# Fitting a helical minibinder to a RatA family toxin

The starting design is a 90-residue helical minibinder, and its target is a type II toxin-antitoxin system RatA family toxin from a Gammaproteobacteria bacterium. All structures and binding changes here are computed predictions, not experimental observations.

Target sequence: MNVVRSALLPYSASDMYRVVADIESYPQFIKFCTGADIISRDGDITVAKVHIEYSKLNIQFTTRNQNFPGRLIKMEKVDGPFIVLQGEWRFDALTDSACKVSVEMNFDFDNNVANTVLGPVFKKTIAMQLQAFQNRAEQLYAGQGSEAENA

Starting design: QEEEEEEEDFEDEDDLFEALIEAFFRLRDSGMDNEDLMQLLAVVAAYKTGKANREEREFLRRFRRKHPEIVREMFRLVRMIQELEEEEDQ

Backbone model:
Amino acid sequence: MNVVRSALLPYSASDMYRVVADIESYPQFIKFCTGADIISRDGDITVAKVHIEYSKLNIQFTTRNQNFPGRLIKMEKVDGPFIVLQGEWRFDALTDSACKVSVEMNFDFDNNVANTVLGPVFKKTIAMQLQAFQNRAEQLYAGQGSEAENA
Amino acid sequence: QEEEEEEEDFEDEDDLFEALIEAFFRLRDSGMDNEDLMQLLAVVAAYKTGKANREEREFLRRFRRKHPEIVREMFRLVRMIQELEEEEDQ
Repeated sequence: MNVVRSALLPYSASDMYRVVADIESYPQFIKFCTGADIISRDGDITVAKVHIEYSKLNIQFTTRNQNFPGRLIKMEKVDGPFIVLQGEWRFDALTDSACKVSVEMNFDFDNNVANTVLGPVFKKTIAMQLQAFQNRAEQLYAGQGSEAENA
Repeated sequence: QEEEEEEEDFEDEDDLFEALIEAFFRLRDSGMDNEDLMQLLAVVAAYKTGKANREEREFLRRFRRKHPEIVREMFRLVRMIQELEEEEDQ
């Protein structure tokens, strides 16, 4: 299964990259995320464990991210409930203060009933996640303009 | 007490997602074969859109007689999936 989403955002590619790459902050603003721990950082590779609690679902999974600062984060599941989960976050600069953020995810659950029922839920959560990153950027950077003048 | 005859049971996406996940686990825990569940899902989806043929309607009637609770959960599940996908298409 595949999901693609994008948004034009009034924040730089570098700023949006930092928001998405800051996995340890996810429990502060990603809905249902109750934990996020960095297992290792080695060069451009980050391995992280993420905890999701939603209804009767209690999931943890480990991701391996290859980071290209300000441009791209490639992600794959190393451990967790999916058969396949891989994708990328792309950050295309439009100006010094605006970018296009894109996400593409390929995923499969372990059976066709799960794909039919949980697939639409997962696609929607990716759209919600993109919105959450936009909201986080607003929290971090919109006030920066005002705070910077006063500081 | 509670207002009757209100239009929608789910006020936000969290309630819809929770109900979807709970319905999925009930169907999985039912012990039904995965292929039978997939067939029932397809038949219920066709029935709700008026596209179920005679054979599919008969299958649904026989299935409902044997497993009324599973059919009820499947109708609820298909409605929730359709509701979620309608938002996506907008």

Binder helix 1 makes most of the contacts. Its F17, L20 and F24 lie against a largely hydrophobic helical stretch of the target, from V113 to M128, while its I21 and F25 reach target L57. Binder helices 2 and 4 flank the same stretch. Three salt bridges join binder E13, D14 and E88 to target K124, K31 and R5, respectively.

## Mutant 1: R28M

Introduce R28M and what you get is a predicted improvement in binding. The arginine, on helix 1, has no lasting target contact, whereas methionine packs against target V113. Binder L37 also reaches that valine, and I81 meets target P120. An uncharged, flexible chain probably suits this greasy surface better. R28M enters the running best.

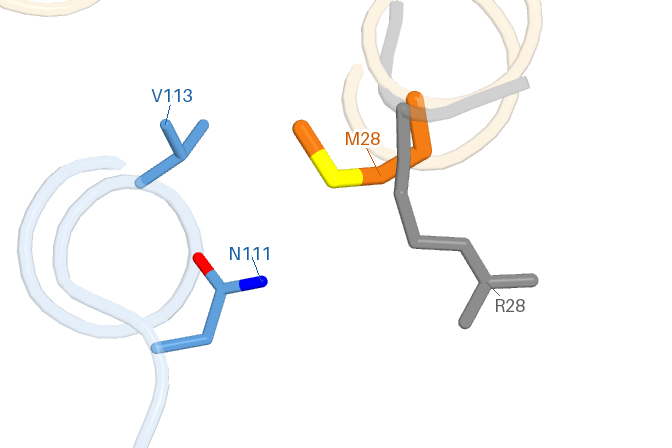
R28M near target N111 and V113, with the old side chain gray, the new one orange and target residues blue. Here and below, any dashes link polar atoms that lie close in one sampled model; the description keeps to bonds found in a majority of the models.

## Mutant 2: F25L

Introduced into the running best, F25L produces a predicted loss in binding. Phenylalanine rests on target K56 and L57, but leucine only grazes K56, and the backbone hydrogen bond between binder D14 and target Y54 disappears. In this setting the smaller side chain seems to fall short. F25 stays.

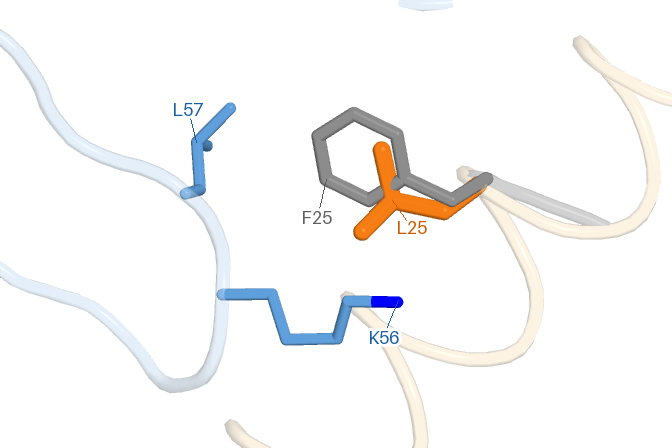
F25L beside target K56 and L57.

## Mutant 3: E18K, I21H

After E18K and I21H, the binder is expected to show lower affinity than the running best. Lysine keeps the glutamate's contacts with target Y54 and S55. Histidine retains the isoleucine's packing, hydrogen-bonds to target Y54 and reaches L118 and V121. However, binder N34 and L37 lose target V113. Burying a polar ring may cost more than its bond repays, though the replacements cannot be separated. Neither is kept.

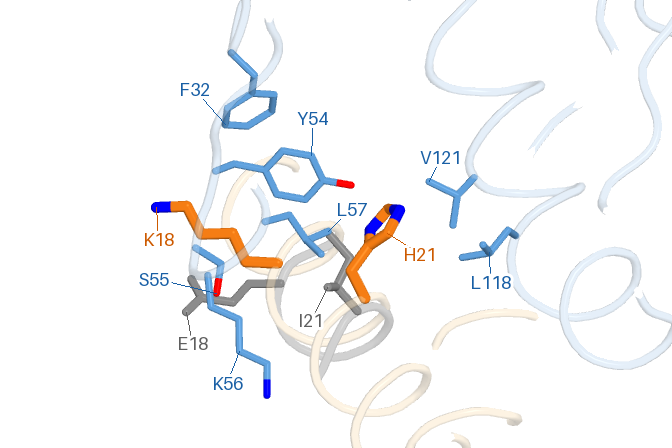
I21H and E18K among target F32, Y54, S55, L57, L118 and V121.

## Mutant 4: E18Q, F24G, F25H, L41F

When introduced together, E18Q, F24G, F25H and L41F severely impair predicted binding, and the mutant has no reliable placement on the target. Binder F24 normally covers target V113, A114, V117 and L118, and glycine has nothing to fill that space. That is a plausible cause, but the packing of F25 and of helix 2's L41 is also at stake. The set is dropped.

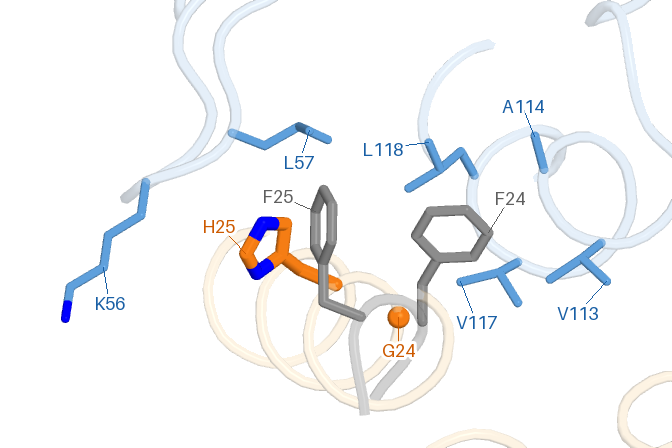
F24G and F25H by target K56, L57, V113, A114, V117 and L118.

## Mutant 5: E13V, N34A

Introduce E13V with N34A and the model gives a decline in binding. Valine trades the salt bridge to target K124 for packing on K124 and M128. On helix 2, alanine hardly reaches target V113, which the asparagine touched, and binder L37 loses it too. Either the missing charge pair or thinner coverage of V113 could matter. Both are discarded.

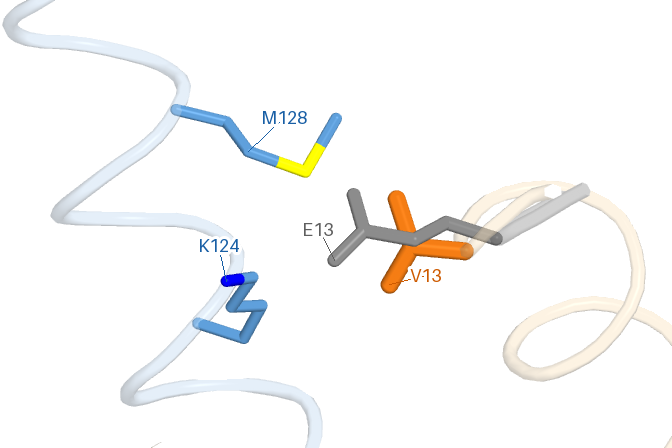
E13V next to target K124 and M128.

## Mutant 6: F17M, E87A

Introduced into the running best, F17M and E87A produce a predicted gain in binding. Methionine keeps the ring's contacts with target V121, K124 and M128, gives up K31, F32 and T125, and adds Y54. E87A removes only a glancing contact between helix 4 and target K124. A flexible chain may settle more comfortably here, but neither replacement is tested alone. Both are carried forward.

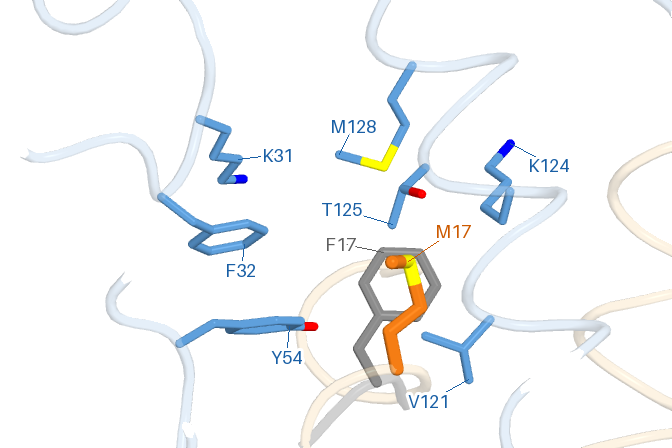
F17M among target F32, Y54, V121, K124 and M128.

## Mutant 7: L84K, E85Y, E88R

After L84K, E85Y and E88R, predicted affinity falls far below the running best, with no dependable pose. All three lie on helix 4, where L84 packs against target P120, V121 and K124, E85 touches P120, and E88 pairs with R5. Adding positive charges near target R5 and K124 probably brings repulsion while spoiling hydrophobic packing. None is retained.

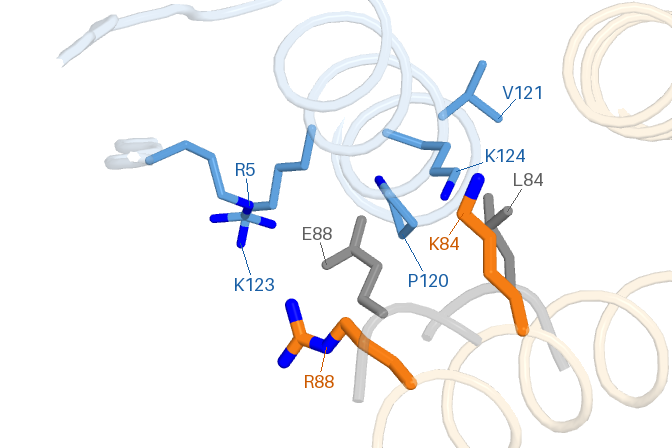
L84K and E88R, laid onto the earlier design's pose, near target R5, P120, V121 and K124.

## Mutant 8: D14H, I21L, E22Q

When introduced into this binder, D14H, I21L and E22Q impair modelled binding. Histidine adds packing on target F32 and M128 but forfeits the salt bridge to K31. Leucine keeps target Y54 while losing L57 and V121, and glutamine preserves the hydrogen bond to S55. Binder M28 also slips off target V113. These losses may outweigh the new packing, and the running best stands.

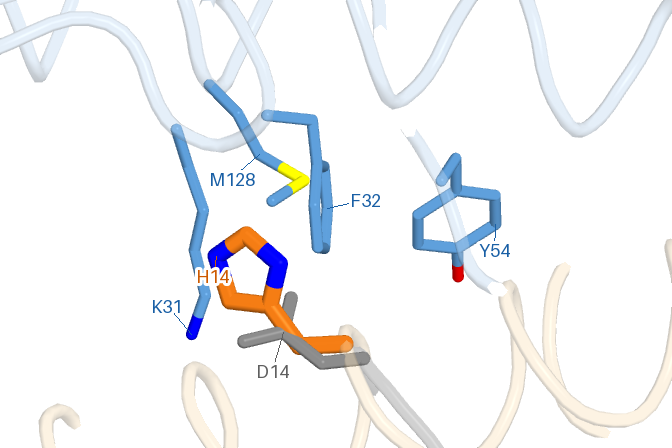
D14H beside target K31, F32, Y54 and M128.

## Mutant 9: F10E, A45M

Introduce F10E and A45M and you get essentially no shift in predicted binding. Binder position 10, in a loop, makes no steady target contact either way. Methionine reaches from helix 2 to target T116, which alanine does not, but this contact appears to be worth little. Neither is adopted.

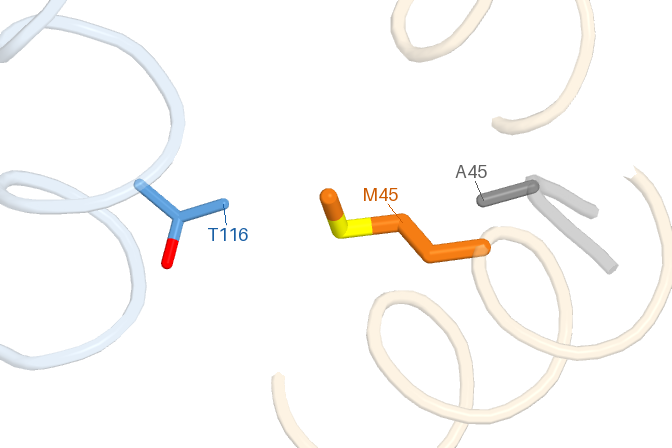
A45M next to target T116.

## Mutant 10: M17Y, I21Y, N34E, E88Q

Introduced into the running best, M17Y, I21Y, N34E and E88Q produce a large predicted loss, leaving the pose uncertain. Binder M17 and I21 both pack against target Y54 and V121, where two tyrosines may simply be too bulky. E88Q also removes the charge paired with target R5, and N34E puts one near V113. All four are set aside.

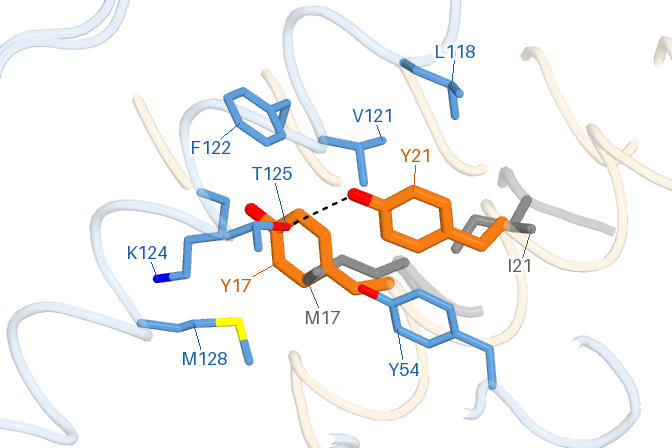
M17Y and I21Y among target Y54, L118, V121, K124 and M128.

## Mutant 11: I21G, M38Y, K48R

After I21G, M38Y and K48R, the binder shows a computed gain in affinity. Glycine gives up most of the isoleucine's packing on target Y54, L57 and V121, yet binder D14, M17 and E18 all gain contact with target F32. Tyrosine keeps the methionine's contacts with target N112 and V113, and position 48 stays off the interface. Removing bulk may let helix 1 reseat, although glycine usually destabilizes helices and its contribution is not isolated. All three join the running best.

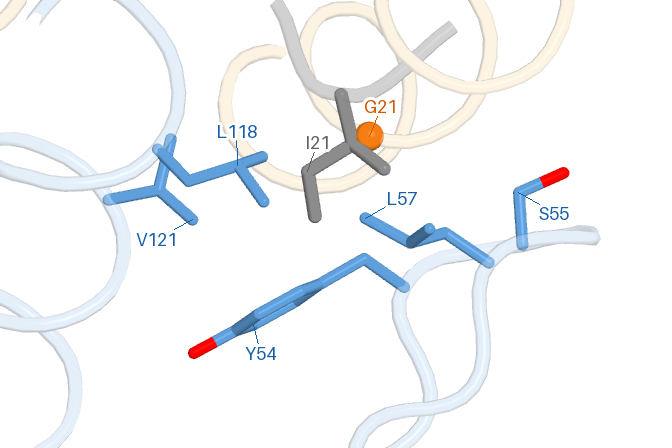
I21G facing target Y54, S55, L57, L118 and V121.

## Mutant 12: E13I, A45M

When introduced together, E13I and A45M impair predicted binding. Isoleucine swaps the salt bridge to target K124 for packing, and methionine only brushes T116. Binder M17 loses target F32 and binder F24 loses target L57, so the cost may lie partly in how helix 1 sits. The pair is not kept.

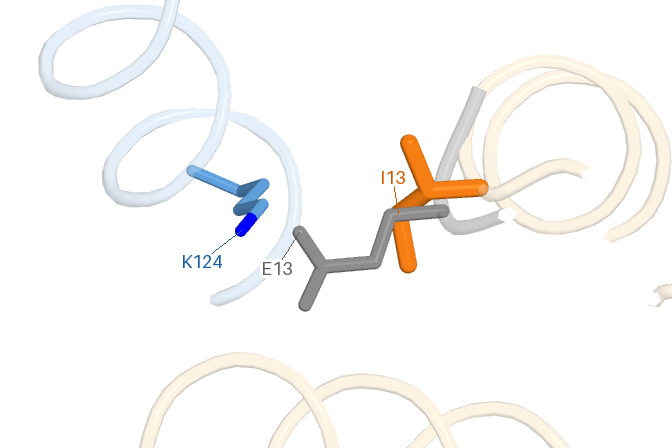
E13I beside target K124.

## Mutant 13: E13R, F24P

Introduce E13R and F24P and the prediction is a steep decline in binding, without a trustworthy pose. Arginine puts a like charge where glutamate paired with target K124. Proline removes the ring spanning target L57, V113, A114, V117 and L118, and probably kinks helix 1. Both are discarded.

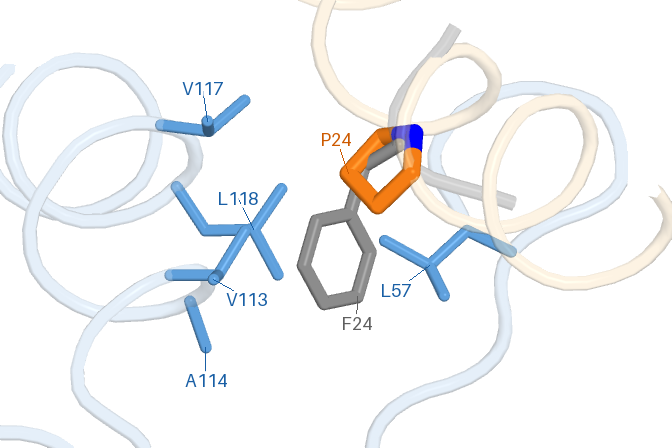
F24P, laid onto the earlier design's pose, by target L57, V113, A114, V117 and L118.

## Mutant 14: D14E, M17Q, Y38R, E85K

Introduced into the running best, D14E, M17Q, Y38R and E85K produce a large loss in modelled binding, and the binder cannot be placed reliably. Glutamine brings a polar amide to the site between target F32, V121 and M128, while arginine replaces a ring lying on V113. Both seem poor matches, though the changes facing target K31 and P120 may contribute. None goes forward.

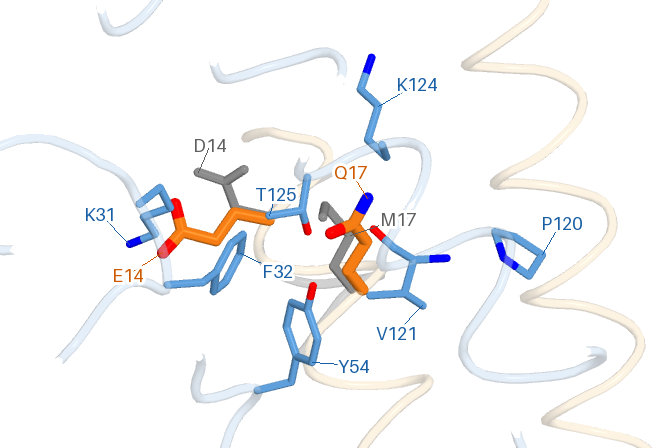
M17Q and D14E, laid onto the earlier design's pose, near target K31, F32, V121, K124 and T125.

## Mutant 15: M28F, L41I, E85L

After M28F, L41I and E85L, expected affinity is far below the running best. Phenylalanine loses the methionine's hold on target V113, isoleucine only skims T116 where leucine packed, and the new leucine keeps the glutamate's contact with P120. Binder E22 also loses its hydrogen bond to target S55. Side-chain shape evidently may matter as much as hydrophobicity, but these contacts do not fully explain so large a drop. The running best is unchanged.

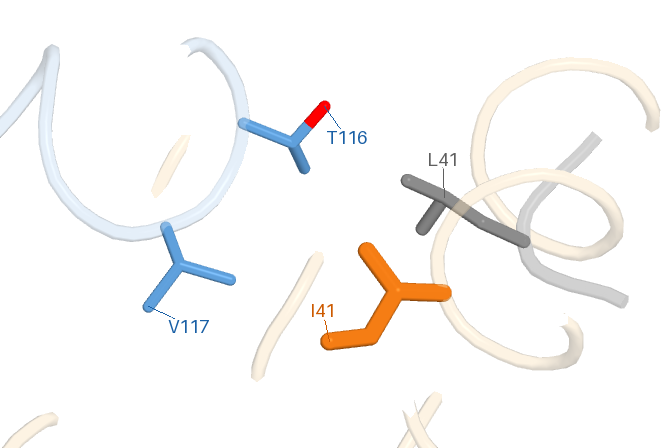
L41I beside target T116 and V117.

## Mutant 16: E18Q, F24Y

When introduced into this binder, E18Q and F24Y have little effect on predicted binding. Tyrosine preserves the phenylalanine's contacts. Glutamine keeps target F32, adds Y54 and hydrogen-bonds to the backbone of S55. Meanwhile binder N34 loses its bonds to target N111 and N112, and M28 loses V113, so gains and losses may cancel. Neither is adopted.

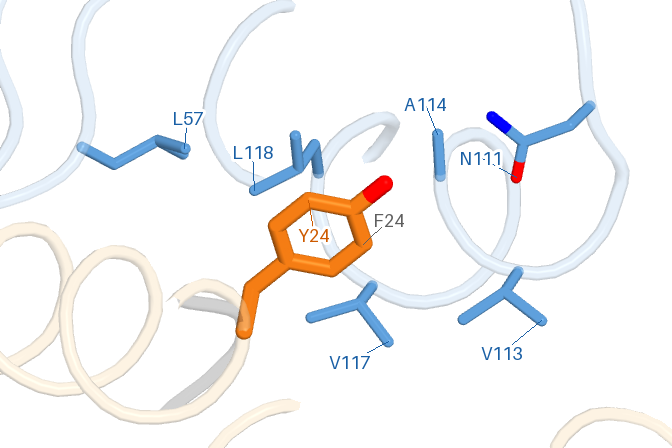
F24Y against target L57, V113, A114, V117 and L118.

## Mutant 17: E13I, E18R, L20I, F25L

Introduce E13I, E18R, L20I and F25L and you get a predicted improvement in binding. I13 gives up the salt bridge and scarcely meets target K124. R18 keeps target F32 and adds S55, I20 stays on V121, and L25 now holds both K56 and L57. E13I and F25L each appeared in a losing mutant, so their effects may depend on context, or the other replacements may compensate. All four are kept.

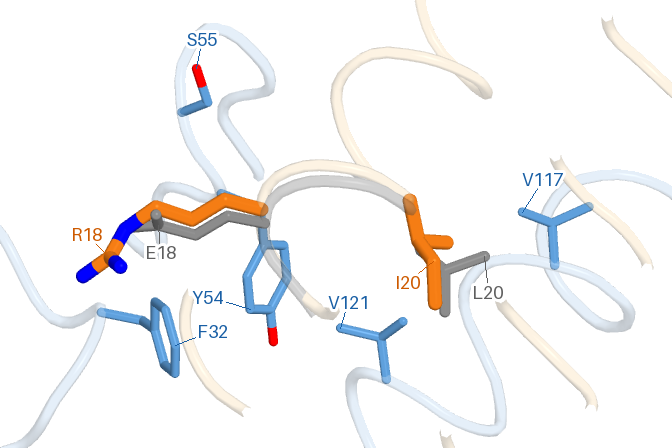
E18R and L20I near target F32, Y54, S55, V117 and V121.

## What this target wants from a binder

Mutant 17 is the best design overall, predicted to bind far better than the start. It carries E13I, F17M, E18R, L20I, I21G, F25L, R28M, M38Y, K48R and E87A.

Final design: QEEEEEEEDFEDIDDLMRAIGEAFLRLMDSGMDNEDLYQLLAVVAAYRTGKANREEREFLRRFRRKHPEIVREMFRLVRMIQELEEAEDQ

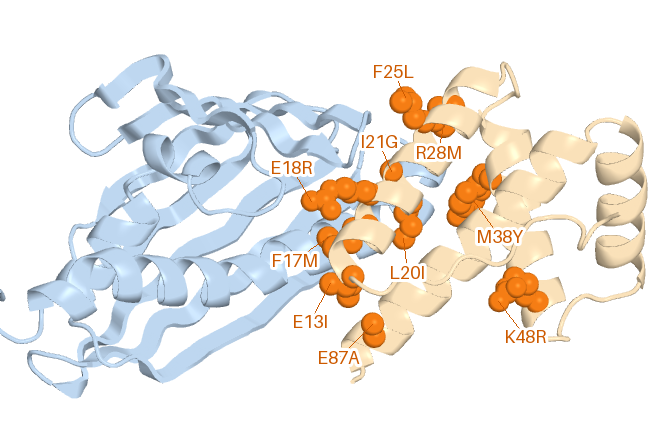
The final complex, with the target pale blue, the binder pale orange and side chains that differ from the start as orange spheres.

The predictions favor hydrophobic coverage of the target from V113 to M128. On binder helix 1, that means an aromatic ring at 24, methionines at 17 and 28, and an aliphatic residue at 20. Methionine at 28 is the only gain traced to a single replacement. Glycine at 21 and leucine at 25 suit the target's Y54 to L57 region in the final combination. Binder Y38, L41, L77, I81 and L84 complete the packing from helices 2 and 4.

At the rim, the favored design keeps binder D14 paired with target K31, R18 against target F32, E22 bonded to target S55 and N34 bonded to target N111 and N112. The salt bridge from binder position 13 can be given up in the right setting.

The predictions disfavor combinations that put glycine or proline at binder position 24, tyrosines at 17 and 21, a polar residue at 17, phenylalanine at 28 with isoleucine at 41, or positive charges on helix 4 near target R5 and K124. Each warning comes from several simultaneous replacements, so the blame on any one remains an inference.